The target is an HTH domain protein from the Terrabacteria group.

Target sequence: MNVGLNKTEKKVIELLIENPSMTSIELSEKIGVTKRTIERAFKSLQEKEMIERIGSKRDVNWIVAR

Starting nanobody, numbered sequentially along the chain: QVQLVESGGGLVQAGGSLRLSCAVSGRTDSIKVAGWFRQAPGKEREFVAGIIWIADFTYVADSAKGRFTISRDNAKNSVYLQMDSLKPEDTALYYCAAITRKLLTGMKQPSAYDYWGQGTQVTVSS

Every structure and binding outcome here is predicted by computation, and none has been measured.

Step 1, I54N+L103S, is predicted to boost binding and becomes the parent. In CDR2, Ile54 lay against the target's Val3 and Met50; Asn54 gives up that packing but keeps the backbone hydrogen bond to Val3. In CDR3, the smaller Ser103 only grazes target Ile63, where leucine rested. The binder's Asp56 also gains a salt bridge to target Lys10. Neither mutation can be credited alone.

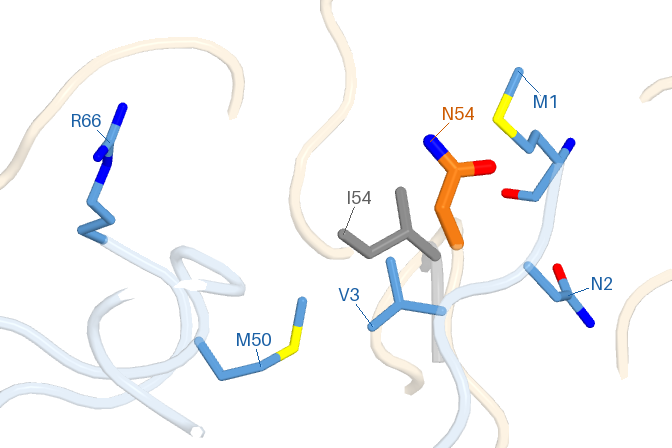
I54N near target Val3 and Met50, with the old side chain gray, the new one orange and target residues blue. In every panel, a dashed line is a polar contact in that particular model; the text counts only contacts that most of the models share.

Step 2 tries F57K+Y59F, and the variant is predicted to bind far more weakly. In the parent's CDR2, Phe57 covers the target's Lys10, Ile13, Glu14 and Ile17, while Tyr59 lies along Glu14, Ile17 and Glu18, hydrogen bonding to Glu18. The variant cannot be placed reliably. Putting a charge over the isoleucines and removing the hydroxyl could both hurt.

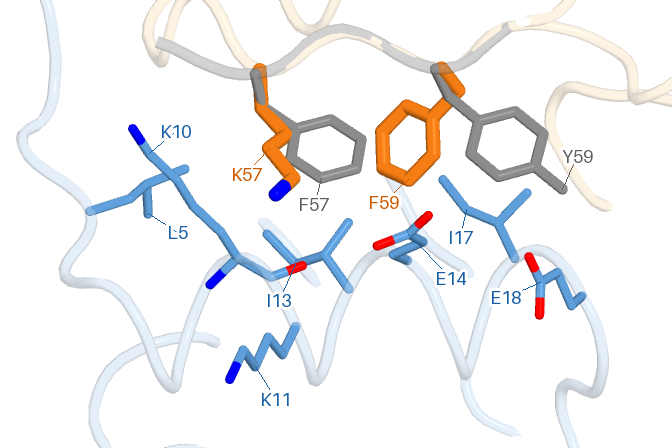
F57K+Y59F laid onto the parent's pose, beside target Ile13, Glu14, Ile17 and Glu18.

In step 3, Q109L is predicted to diminish binding. Neither glutamine nor leucine at this CDR3 position keeps in contact with the target, so the interface offers no explanation.

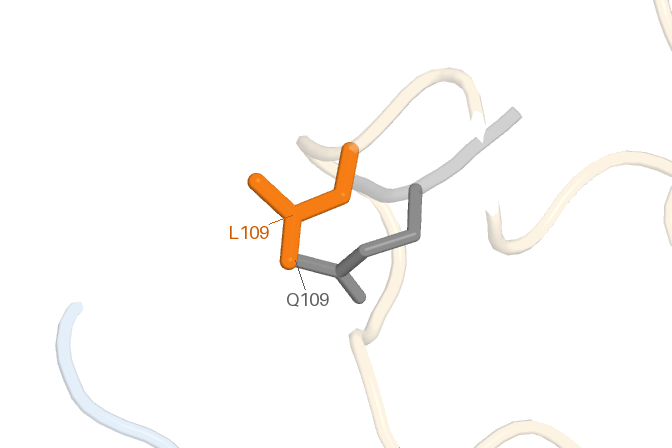
Q109L, with no target residue close enough to draw.

A55G, in step 4, is predicted to diminish binding sharply. The methyl of Ala55 in CDR2 nestles against target Leu5 and Met50, which glycine only brushes. The binder's Phe57 reaches Leu5, but its Asp56 loses the salt bridge. The methyl probably fills a small hydrophobic space, and glycine may also loosen the loop.

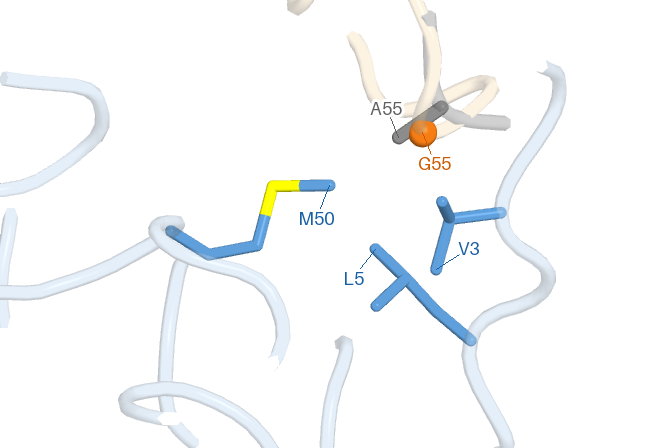
A55G beside target Val3, Leu5 and Met50.

Step 5 is N54Q, which leaves predicted binding about the same, so the parent stays. The longer amide keeps the backbone hydrogen bond to target Val3, a bond that needs no particular side chain. Elsewhere, the binder's Phe57 picks up target Leu5, and its Lys102 loses packing against Glu52.

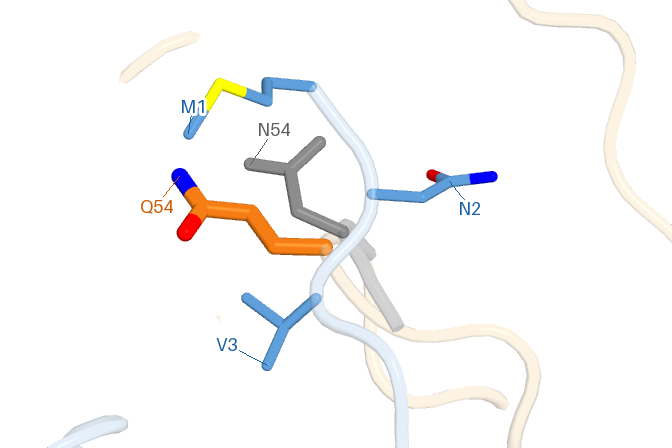
N54Q near target Met1, Asn2 and Val3.

With D56S+F57Y in step 6, the nanobody is predicted to bind much more weakly. Asp56 held target Lys10 through a salt bridge and a backbone hydrogen bond, whereas serine merely skims Met1. The binder repositions, with Tyr57 keeping target Ile13 and Ile17 but trading Lys10 and Glu14 for Leu5 and Met50. A hydroxyl may be awkward in such nonpolar surroundings, though the two effects cannot be separated.

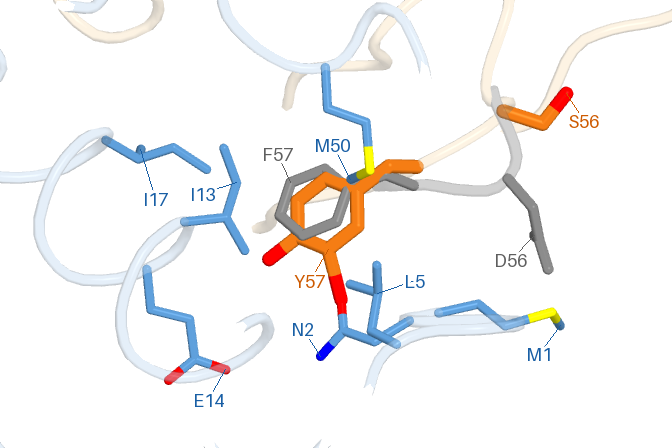
D56S+F57Y near target Met1, Leu5, Ile13, Ile17 and Met50, with the parent laid onto the new pose.

Step 7, Y59R+I99V, is predicted to diminish binding greatly. No dependable complex emerges. Arginine might seem a good partner for target Glu14 and Glu18, but it lacks tyrosine's ring to cover Ile17. Ile99 in CDR3 hardly reached target Ala65, making position 59 the likelier, though unproven, cause.

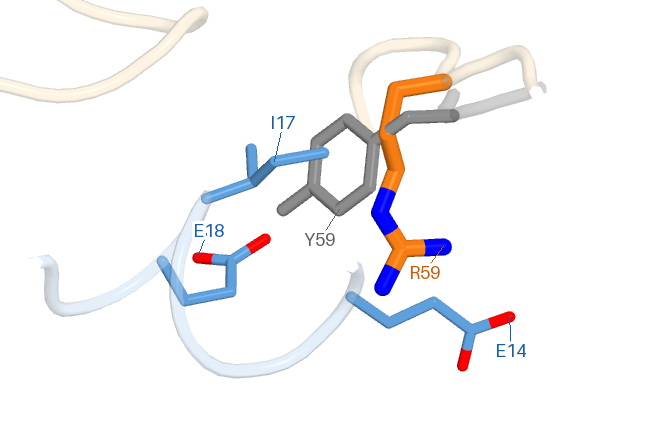
Y59R beside target Glu14, Ile17 and Glu18.

V33N, the step 8 mutation, is predicted to bind more weakly. Val33 in CDR1 leans on target Ala65, while asparagine only grazes Arg66, and the binder's Ala55 loses Leu5. The nonpolar valine may help support the neighboring CDR2 loop.

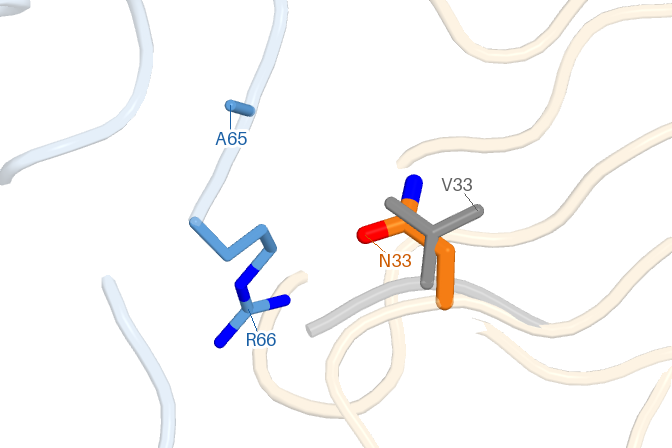
V33N near target Ala65 and Arg66.

For D56E in step 9, predicted binding is essentially unchanged, and the parent is kept. The longer acid leaves target Lys10 and hydrogen bonds to Asn2. Meanwhile, the binder's Lys65 forms a salt bridge with target Glu14. The Lys10 pairing therefore looks replaceable.

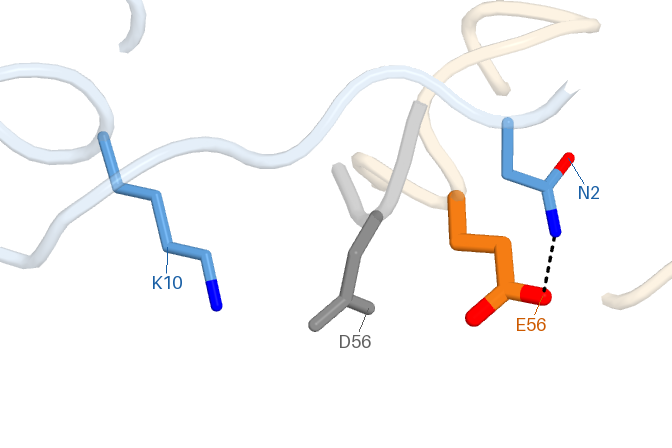
D56E with target Asn2 and Lys10.

Step 10 combines Y59F+L104V and is predicted to diminish binding severely. Phe59 still lies along target Glu14, Ile17 and Glu18, but has no hydroxyl to donate to Glu18. Position 104 in CDR3 stays peripheral, brushing target Trp62 instead of Ile54 and Ile63. The binder's Val33, Ala55 and Lys102 also lose packing. The missing hydrogen bond is a plausible cause, but the pair does not isolate it.

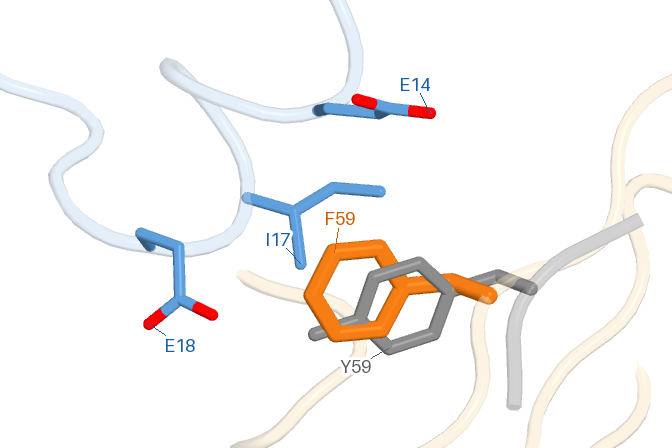
Y59F beside target Glu14, Ile17 and Glu18.

N54L makes little difference to predicted binding in step 11 and is not adopted. Leucine keeps the backbone bond to target Val3, just as the amides do. The binder's Ser103 gains a backbone hydrogen bond to target Arg66, while Asp56 loses its salt bridge and Phe57 swaps Ile17 for Leu5. Position 54 seems comfortable with either polarity.

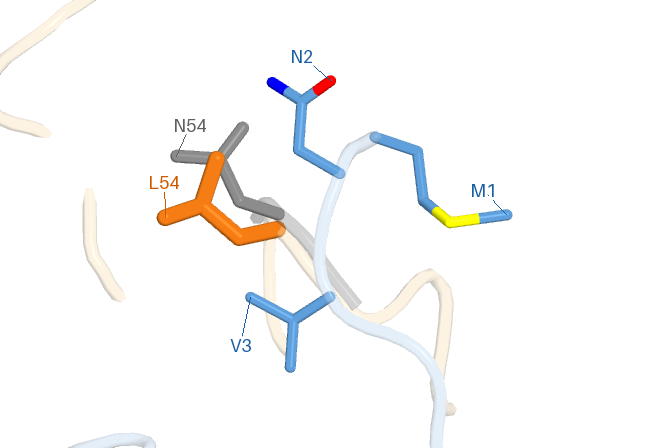
N54L near target Met1, Asn2 and Val3.

Step 12's A55N is predicted to bind far more weakly. Asparagine keeps target Met50 but loses Leu5, and the binder settles differently, breaking the backbone bond to Val3 and the salt bridge to Lys10. Together with the glycine result, this suggests a tight nonpolar space that alanine fills and an amide disrupts.

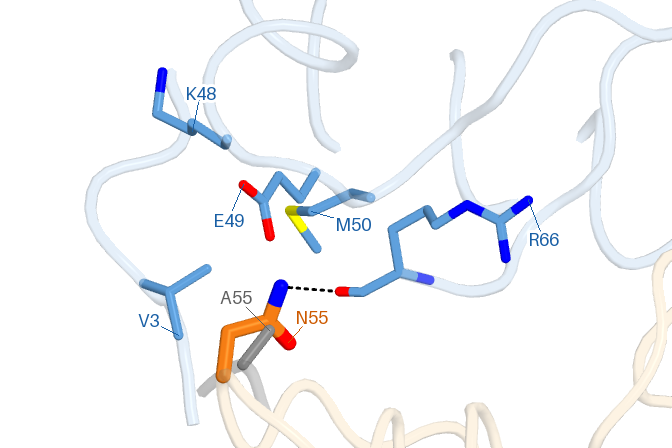
A55N near target Val3 and Met50, with the parent laid onto the new pose.

In step 13, F57L+K102I is predicted to diminish binding steeply. The complex is too uncertain to read new contacts from. Leucine is hydrophobic but lacks the broad face that Phe57 spreads over the target helix, and isoleucine cannot reproduce the salt bridge from Lys102 in CDR3 to target Glu52. Either loss could contribute.

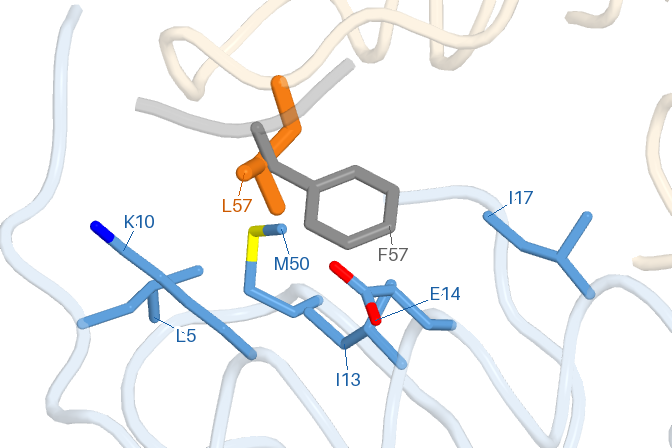
F57L beside target Lys10, Ile13, Glu14 and Ile17.

Step 14 takes L104V alone, which is predicted to bind more tightly and becomes the new parent. Leucine only skimmed target Ile54 and Ile63. With the binder reseated, Val104 sits against Ile13 and Met50 and forms a backbone hydrogen bond with Met50, and neighboring Thr105 reaches target Leu16. The binder gives up Val33's contact with Ala65 and Lys102's salt bridge to Glu52.

Valine is compact and favors an extended backbone, which may help CDR3 pair with the target chain. The result also points to Y59F as the liability in step 10.

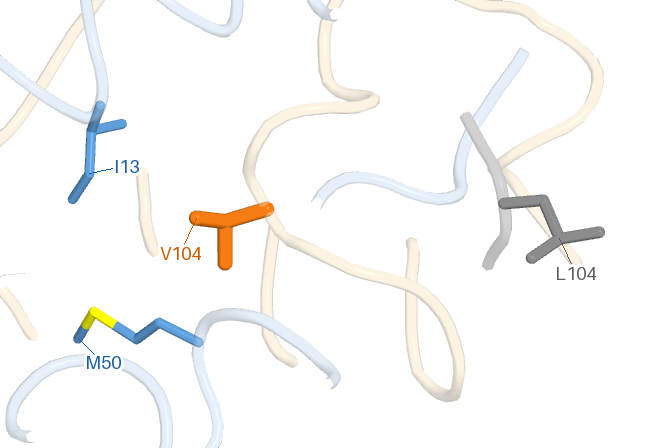
L104V with target Ile13 and Met50, the previous parent laid onto the new pose.

Y59L+R101K, in step 15, is predicted to diminish binding heavily. Leu59 retains target Glu14 and Ile17 but loses Glu18 altogether. The binder moves, and a new salt bridge from its Lys108 to Glu18 evidently does not compensate. Arg101 in CDR3 only grazed target Glu52, and lysine makes no lasting contact, so suspicion again falls on losing the tyrosine.

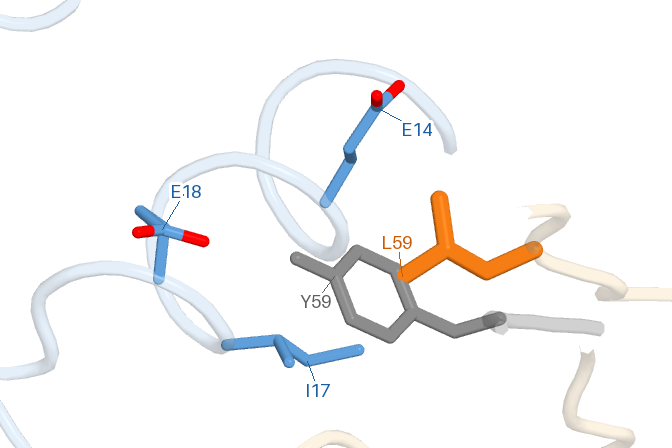
Y59L beside target Glu14, Ile17 and Glu18.

Step 16, T105S+Q109V, is predicted to bind more weakly. Ser105 still touches target Leu16 despite lacking threonine's methyl, while Val109 loses glutamine's faint contact with Pro20, and the binder's position changes. These contacts explain little, although an aliphatic residue at 109 was also unfavorable in step 3.

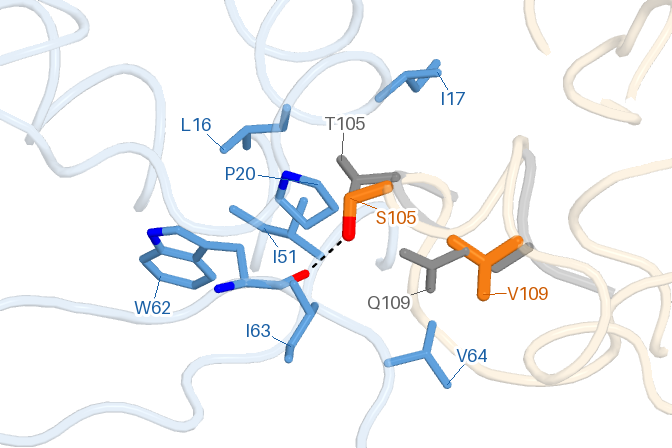
T105S+Q109V near target Leu16, Ile17 and Pro20.

With S103Q in step 17, predicted binding holds about level, so the parent stands. Ser103 hydrogen bonds to the backbone of target Met50; glutamine does so through its own main chain and also rests against Val64. The binder's Lys32 and Lys102 reach target Glu49. Either polar residue appears able to maintain the link to Met50.

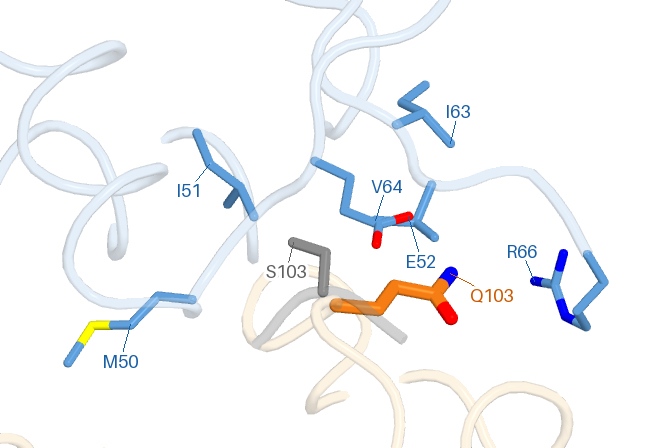
S103Q near target Met50 and Val64.

Step 18 brings Q109H+A112M, with no real change in predicted binding, and is set aside. Gln109 was just within reach of target Pro20 and Ala112 had no consistent partner; both new CDR3 residues only brush Val64. The binder's Lys32 and Lys102 form salt bridges with target Glu49, which may be too exposed to water to add much.

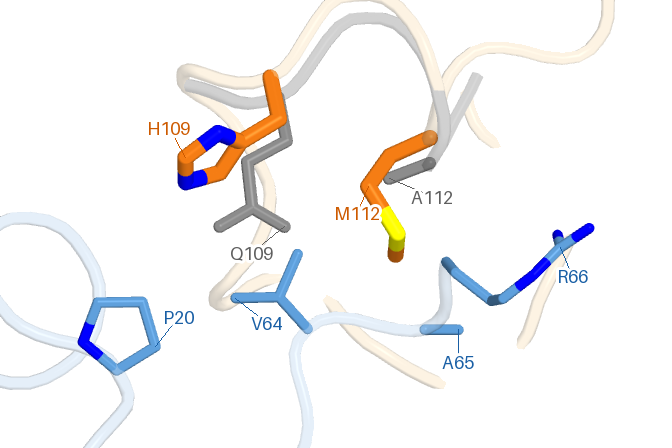
Q109H+A112M near target Pro20 and Val64.

In step 19, N54T+G106F is predicted to bind about as tightly as the parent, which is retained. Thr54 loses asparagine's contact with target Met1 but preserves the backbone bond to Val3. In CDR3, Phe106 lies against target Ile63 and Val64, where glycine made no stable contact, yet the pair brings no net gain.

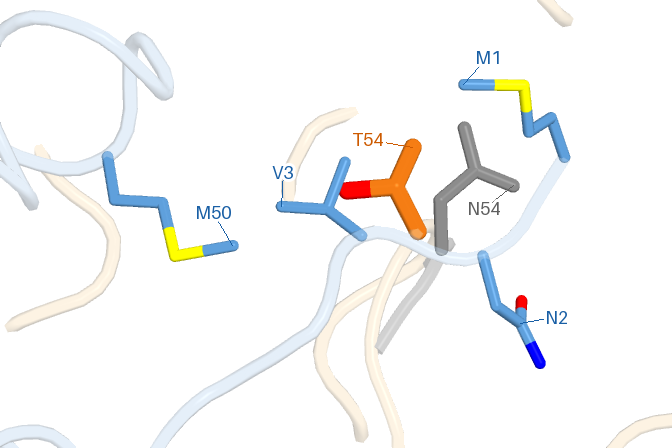
N54T near target Met1, Val3 and Met50.

The best design is the step 14 parent, carrying I54N+L103S+L104V. It is predicted to bind far more tightly than the starting nanobody, with a confidently modelled interface.

Final sequence: QVQLVESGGGLVQAGGSLRLSCAVSGRTDSIKVAGWFRQAPGKEREFVAGIIWNADFTYVADSAKGRFTISRDNAKNSVYLQMDSLKPEDTALYYCAAITRKSVTGMKQPSAYDYWGQGTQVTVSS

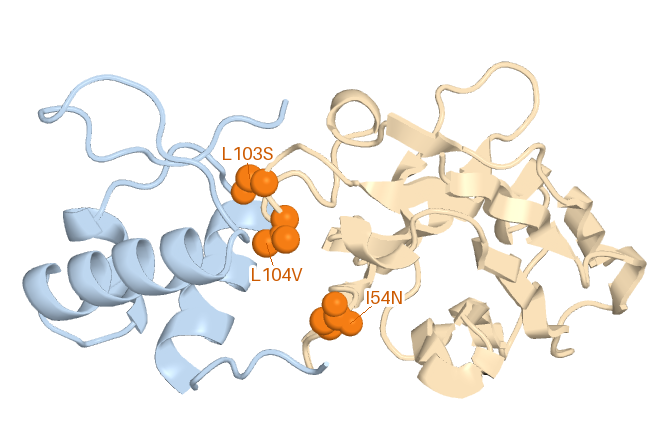
The final complex, with the target pale blue, the binder pale orange and the mutated side chains as orange spheres.

The predictions favor a binder that covers the target's hydrophobic surface at Leu5, Ile13, Leu16, Ile17 and Met50, anchored by backbone hydrogen bonds to Val3 and Met50. In CDR2, that means a small nonpolar alanine at 55, phenylalanine across the helix at 57, and tyrosine at 59, with its ring on Ile17 and its hydroxyl on Glu18. Every variant replacing one of these fares far worse, though 57 and 59 were only changed alongside other mutations. In CDR3, the predictions favor valine at 104 and accept serine or glutamine at 103. The binder's Ile52, Thr105, Met107 and Lys108 complete the packing.

Binder position 54 tolerates varied side chains, and 56 accepts either acid. The predictions argue against glycine or asparagine at 55, losing the hydroxyl at 59, aliphatic residues at 109 and, at least in the earlier pose, asparagine at 33. Extra salt bridges and added bulk at the rim bring no predicted benefit.